User: The target is ribulose-phosphate 3-epimerase from the Parcubacteria group, and the binder is a 64-residue minibinder.

Target sequence: MNIIPAILAKTSEEFEKLFRTVEPHVDRVHLDVCDGDFVPTKTISGYEELVKIETKVKFDVHLMVSRPEDQMYFWYKTKADRFLIHAETDRGHRNLIGQIHLNGRQVGLVLNPETRAEKIVEFLDDIDFVQFMTVNPGFYGSEFMESVIGKISEFHNQYPSMPIFVDGGVNPETARRLAAIGVTTFVVGSYVLDSENVGKAIEELRSISNNE

Starting binder: KPTRAEVIAMFQKELAELEAKFNAEVAQLRAEHGDDKEGYQFLLSNFLAKFMPLSDYYVKLYNQ

Predicted starting complex, target first:
Amino acid sequence: MNIIPAILAKTSEEFEKLFRTVEPHVDRVHLDVCDGDFVPTKTISGYEELVKIETKVKFDVHLMVSRPEDQMYFWYKTKADRFLIHAETDRGHRNLIGQIHLNGRQVGLVLNPETRAEKIVEFLDDIDFVQFMTVNPGFYGSEFMESVIGKISEFHNQYPSMPIFVDGGVNPETARRLAAIGVTTFVVGSYVLDSENVGKAIEELRSISNNE
Amino acid sequence: KPTRAEVIAMFQKELAELEAKFNAEVAQLRAEHGDDKEGYQFLLSNFLAKFMPLSDYYVKLYNQ
């Protein structure tokens, strides 16, 4: 249903180029932020770019970082309104979730493919959505991991009102399968960004989600 | 106990006071020493050390 392009950029120039390519076609983008510690990849910091960008597009910020709590003040100076923090970096996320809400933003918890959903059960009354990684995080164009489908299906059956996001290996075939098990939001990298016609690729995915 | 809207308003008032003090210190640093990156990082570190406990206190109130 909801298709959100993912931007993973190692320089400000790369960020600007990718952003301007998707900007005409969407109301929201998903910015991948990698610290080189939680994941091996290192990206731009992101908040320096977002504080000065002029756009009507809204931003999700996916913090693939070991200490998300150390960055949040800088993000609150930007227009970013939804934050995704990893369950695997929990050092007091109940306080961090409360802080994000206190500052008028939404928050979701992200699960890596190997992380069991039980890890986030204590937070479900406090968060706005859950994201399942269907690839190892921090890499562009990684392969879809079939084992995550069962985890998502079990979670949706148990918590049917919790919005479910997926990130990794999204294309028309995987999107049909994930929508059938209750996924409502699809974070899409290479299928969209590597296409010859970005707008057409986005519309193609939107039609598949709406049809099933 | 205060409403969530009252908690937000109290937090924002105290945060604005803390930010005003930080901004004044940065302005004085720039006037006296120009683009002093070490001095700026020291002031920022001190600000963040005050921001976090302030935030934690108001998060507890918000979640009561």

What does the site look like?

Reply: It is mostly helical. One patch holds the target's Y73, F74, Y76 and K77, and another runs from R94 to N103, near the loop residue D126. The binder meets it with two helices, the second supplying most of the contacts. All structures and outcomes here are computed predictions, untested by experiment. Each mutant is built on the template, meaning the best design so far.

User: Is L44W likely to strengthen binding?

Reply: No, it is predicted to weaken it. L44, on the binder's second helix, rests against the target's F74. Tryptophan keeps that contact and also reaches Y73, so the contacts alone don't explain the loss.

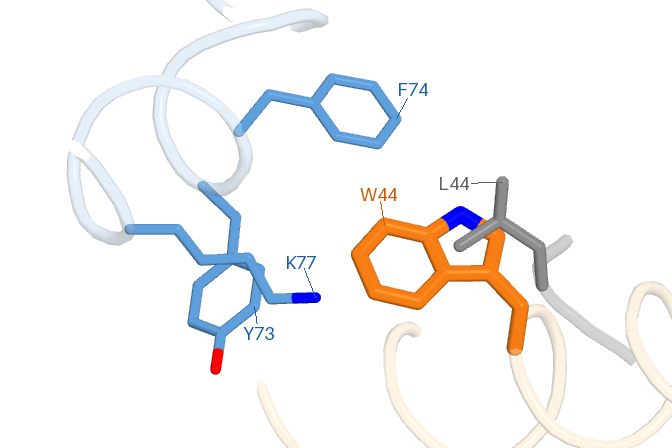
L44W beside the target's Y73, F74 and K77, with the old side chain gray, the new one orange and target residues blue. Each close-up shows one of several predicted models, with close polar atoms joined by dashes; the description keeps to bonds found in a majority of the models.

User: Weaker or stronger: the binder with F11W?

Reply: Much stronger, by prediction, and this mutant becomes the template. F11, on the first helix, lies against the target's L102 and N103. Tryptophan preserves both contacts and adds a hydrogen bond to N103, while the binder's E19 settles against the target's Y73. A ring bearing a polar group plausibly suits a spot where a leucine adjoins an amide.

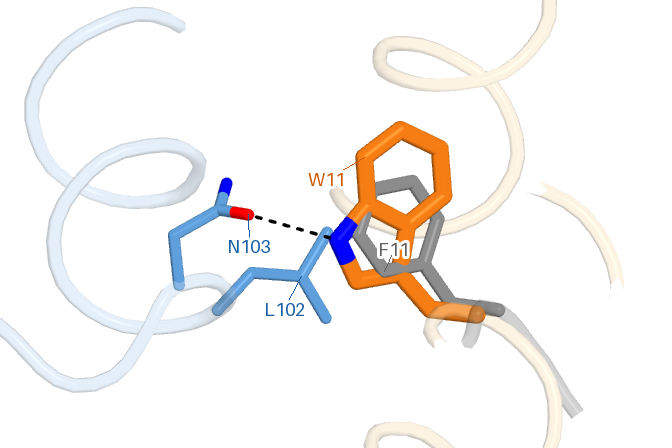
F11W with the target's L102 and N103.

User: How would E19Q with F47I change the binder's engagement with the target?

Reply: It greatly weakens predicted engagement. E19, on the first helix, makes a hydrogen bond to the target's Y73 and a salt bridge to K77, whereas neutral glutamine holds no lasting contact. On the second helix, F47 leans on that same Y73, which isoleucine only grazes. The binder also shifts position. This mutant alone cannot divide the blame.

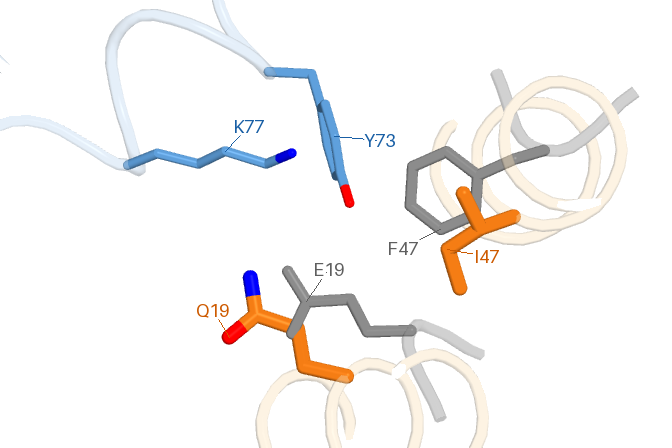
E19Q and F47I with the target's Y73 and K77.

User: Relative to the template, would S55R be expected to raise or lower binding?

Reply: Lower it sharply, most likely. S55, on the second helix, forms a hydrogen bond to the target's Q99. With arginine, the binder cannot be placed reliably. The long, charged side chain may not fit where serine does.

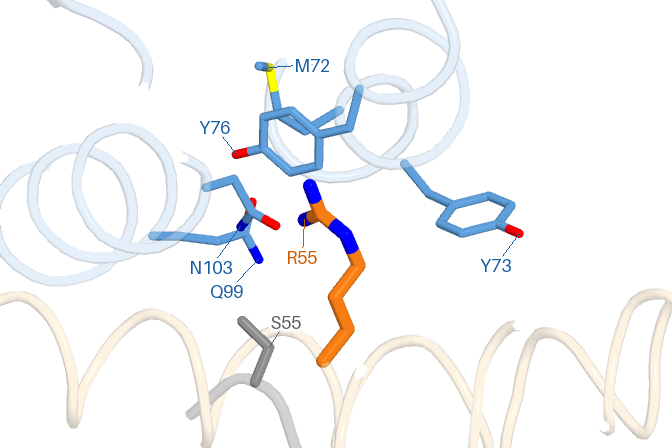
S55R laid onto the template's pose, near the target's Y73, Y76, Q99 and N103.

User: Is F47I alone likely to strengthen binding?

Reply: No, it is expected to weaken it. Contact with the target's Y73 nearly vanishes at this position, and the binder's E19 stops packing against that ring too. Isoleucine probably lacks the reach and flat face of phenylalanine. The loss is milder than with both edits, suggesting that E19Q does additional harm.

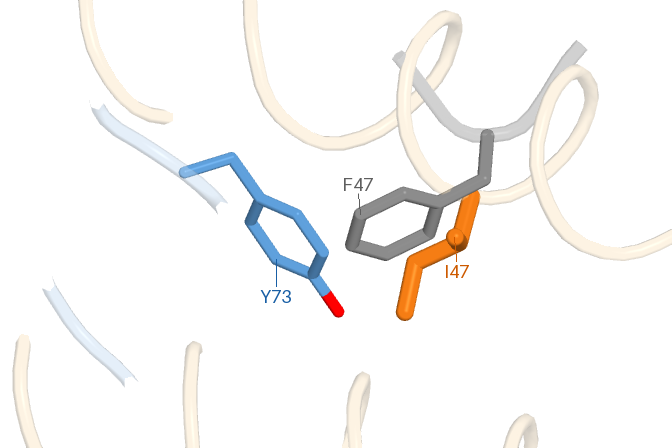
F47I with the target's Y73.

User: Is the binder weaker or stronger with W11Y and N63F?

Reply: Stronger, in the prediction, and both edits enter the template. Tyrosine, like tryptophan, sits against the target's L102 and N103 and hydrogen-bonds to N103. Near the end of the second helix, N63 only brushes the target's G98, while phenylalanine spreads across R94, G98 and D126. Glycine's lack of a side chain may leave room for the ring.

On the binder's first helix, R4 gains a salt bridge to the target's D126, I8 meets L102, and Q12 hydrogen-bonds to that leucine's backbone. The binder's E19 and F51 lose packing against Y73 and Y76, respectively. Neither edit can be credited separately.

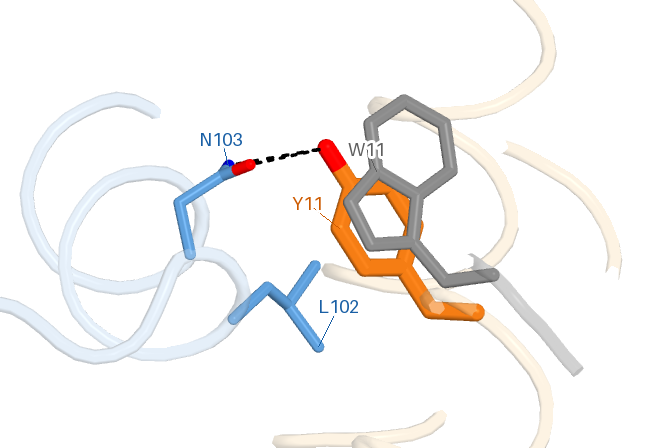
W11Y with the target's L102 and N103.

User: How would F47M with S55N change engagement?

Reply: It weakens modelled engagement. Methionine still touches the target's Y73, and asparagine keeps the hydrogen bond to Q99 while also pressing against it. The binder's F51 trades contact with the target's Q99 for Y76. With so much preserved, the contacts offer no clear cause.

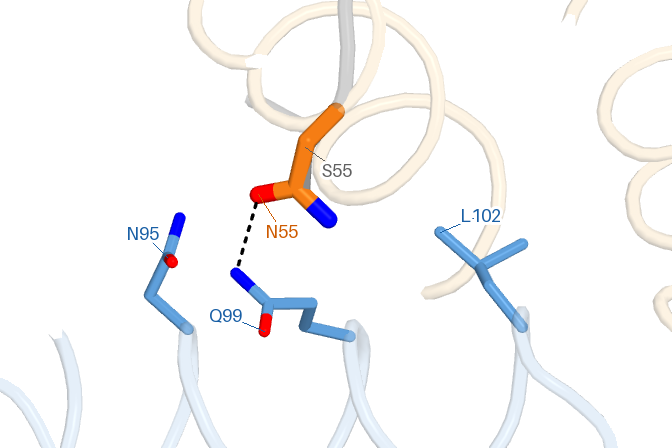
S55N with the target's N95, Q99 and L102.

User: Would M52L be expected to raise or lower binding?

Reply: Neither; predicted binding is about the same, and the template stays. M52, on the second helix, only skims the target's Q99, and leucine has no stable partner, so there is probably little to lose. The binder's F51 regains the target's Y76 without evident benefit.

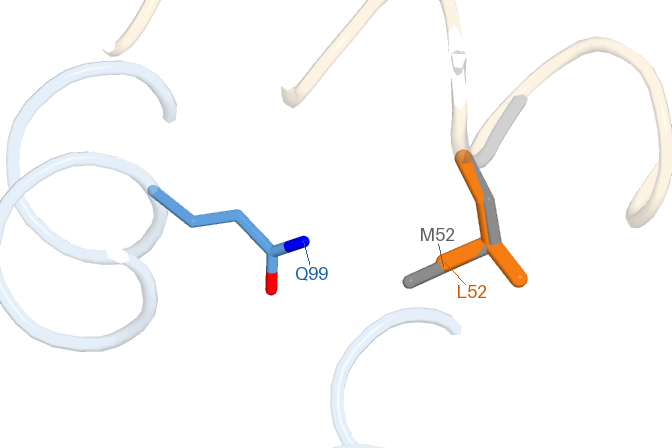
M52L with the target's Q99.

User: Is Y11L with Y62E likely to strengthen binding?

Reply: No, it is predicted to weaken it severely, and no dependable bound arrangement emerges. Leucine cannot make Y11's hydrogen bond to the target's N103. Y62, on the second helix, covers the target's G98, H101 and L102 and hydrogen-bonds to H101, so glutamate would put a charge on a partly nonpolar surface. Either edit, or both, could be responsible.

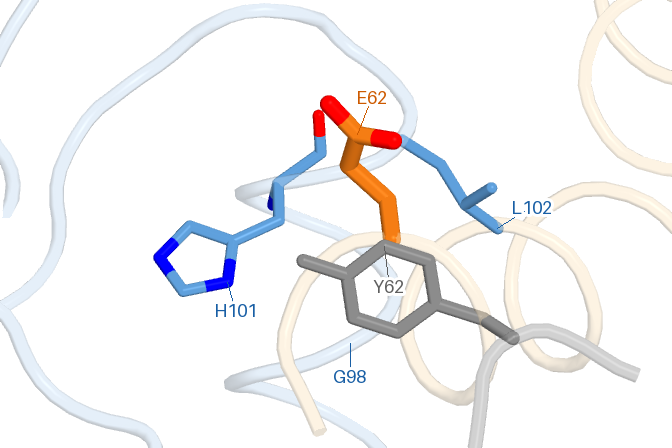
Y62E laid onto the template's pose, with the target's G98, H101 and L102.

User: Weaker or stronger with K1H?

Reply: Neither, by prediction, so the template keeps lysine. This residue lies in a loop at the binder's tip, where neither side chain makes sustained contact with the target.

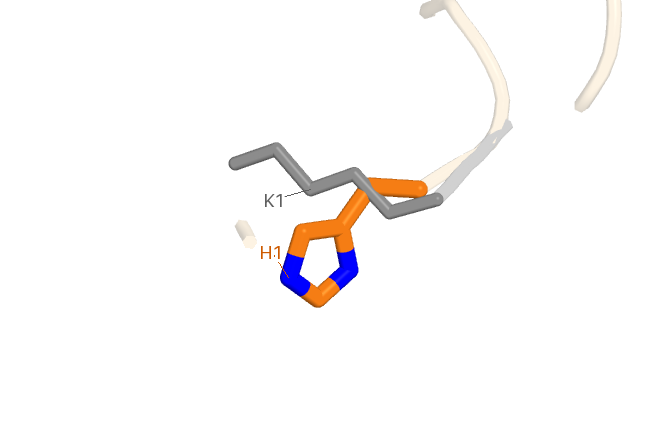
K1H, with no target residue near enough to draw.

User: How would L44T with S55E change engagement?

Reply: It weakens computed engagement greatly. Threonine gives up leucine's contact with the target's F74. Glutamate lies against Q99 but hydrogen-bonds to the target's N103 instead. The binder's F51, D56 and V59 also lose their respective contacts with Q99, N95 and G98, suggesting a poorer fit along the second helix.

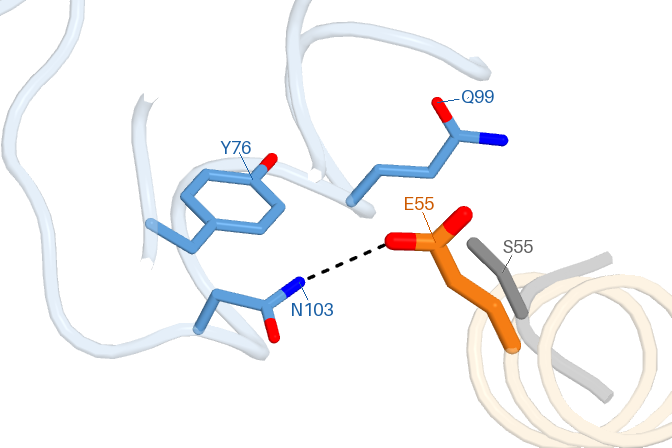
S55E with the target's Y76, Q99 and N103.

User: Would L44Y be expected to raise or lower binding?

Reply: Lower it, most likely. Like tryptophan, tyrosine adds the target's Y73 to the existing F74 contact, and here the binder's F51 parts from the target's Q99. A large ring may fit this spot less comfortably than leucine, despite touching more.

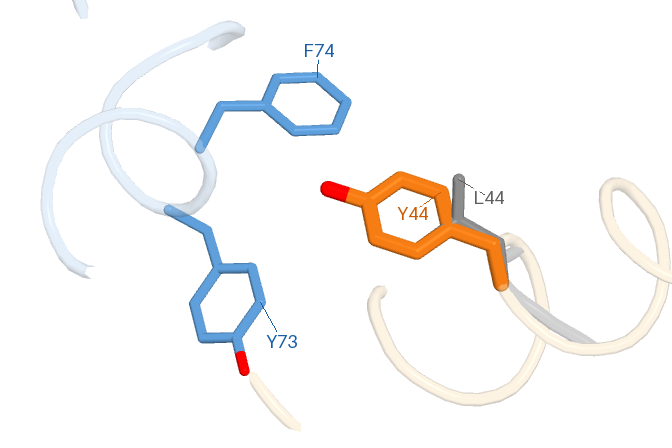
L44Y with the target's Y73 and F74.

User: Is S55N with D56N likely to strengthen binding?

Reply: No, predicted binding falls steeply. Asparagine at 55 touches the target's Q99 but this time lacks serine's hydrogen bond. Its neighbor at 56 keeps a hydrogen bond to the target's N95 while losing its negative charge. The missing bond or the missing charge could matter, but neither edit appears alone.

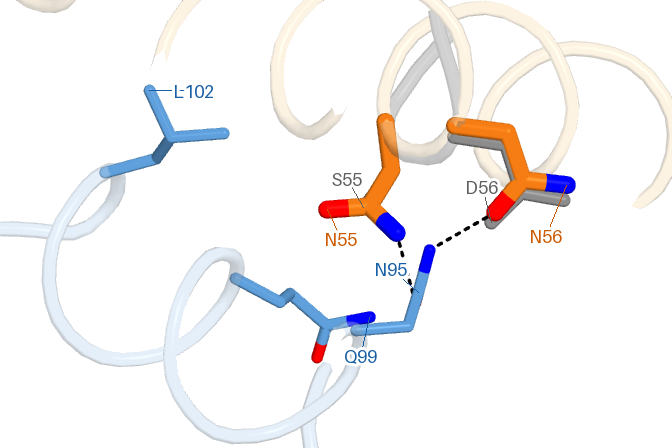
S55N and D56N with the target's N95, Q99 and L102.

User: Weaker or stronger: the binder with L44D?

Reply: Weaker, as modelled. Aspartate loses contact with the target's F74. The binder's E19 also loses its salt bridge to K77, and D56 its hydrogen bond to N95. A short, charged side chain is probably a poor partner for an aromatic surface.

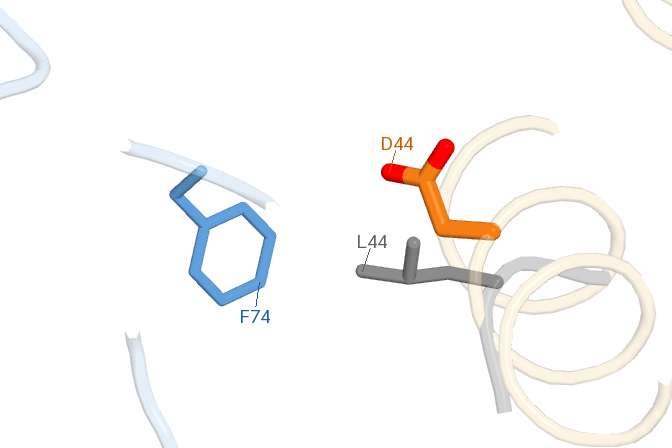
L44D with the target's F74.

User: How would S55Y change engagement?

Reply: It is predicted to weaken engagement drastically. Serine's hydrogen bond to the target's Q99 gives way to a complex too uncertain to interpret. Tyrosine also has a hydroxyl, so bulk is the likelier problem, as with arginine.

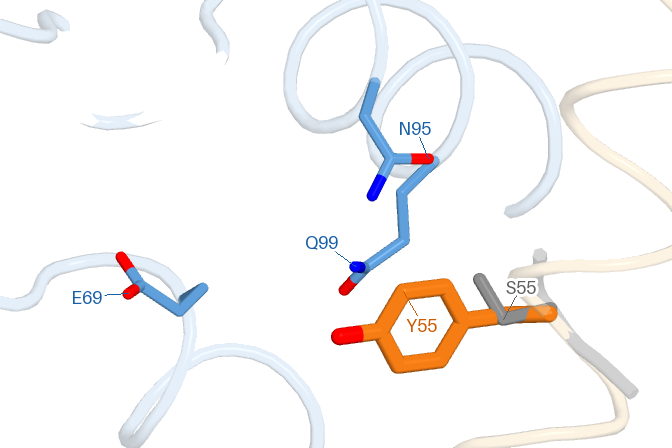
S55Y with the target's E69, N95 and Q99.

User: Which design comes out best overall?

Reply: The one carrying F11Y and N63F relative to the start, with position 11 reached by way of tryptophan. It is predicted to bind far better than the starting binder, and its interface is modelled with confidence.

Final binder: KPTRAEVIAMYQKELAELEAKFNAEVAQLRAEHGDDKEGYQFLLSNFLAKFMPLSDYYVKLYFQ

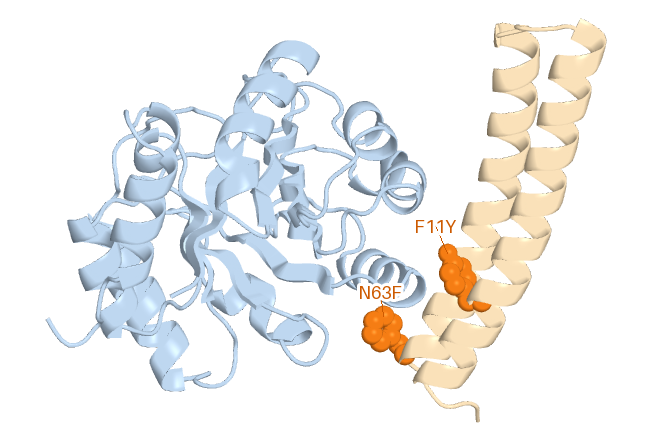
The whole final complex, with the target pale blue, the binder pale orange and side chains that differ from the start as orange spheres.

User: What does this target want from a binder?

Reply: The predictions favor an aromatic side chain at binder position 11 that can cover the target's L102 and hydrogen-bond to N103, as tryptophan and tyrosine do. The best design pairs Y11 with F63 over the target's R94, G98 and D126. It also keeps Y62 against the target's H101 and D56 bonded to N95, though the evidence for these comes from paired edits.

At the other patch, they favor the binder's F47 against the target's Y73, a negative E19 beside K77, and a medium-sized nonpolar L44 on F74. Between the patches, they favor a small serine at 55 bonded to the target's Q99, since every mutant with something larger there fares worse, alone or paired.

They argue against bulk at 55, large rings or short polar side chains at 44, and isoleucine at 47, while the edits at 1 and 52 make little difference. Extra contacts alone do not ensure better predicted binding.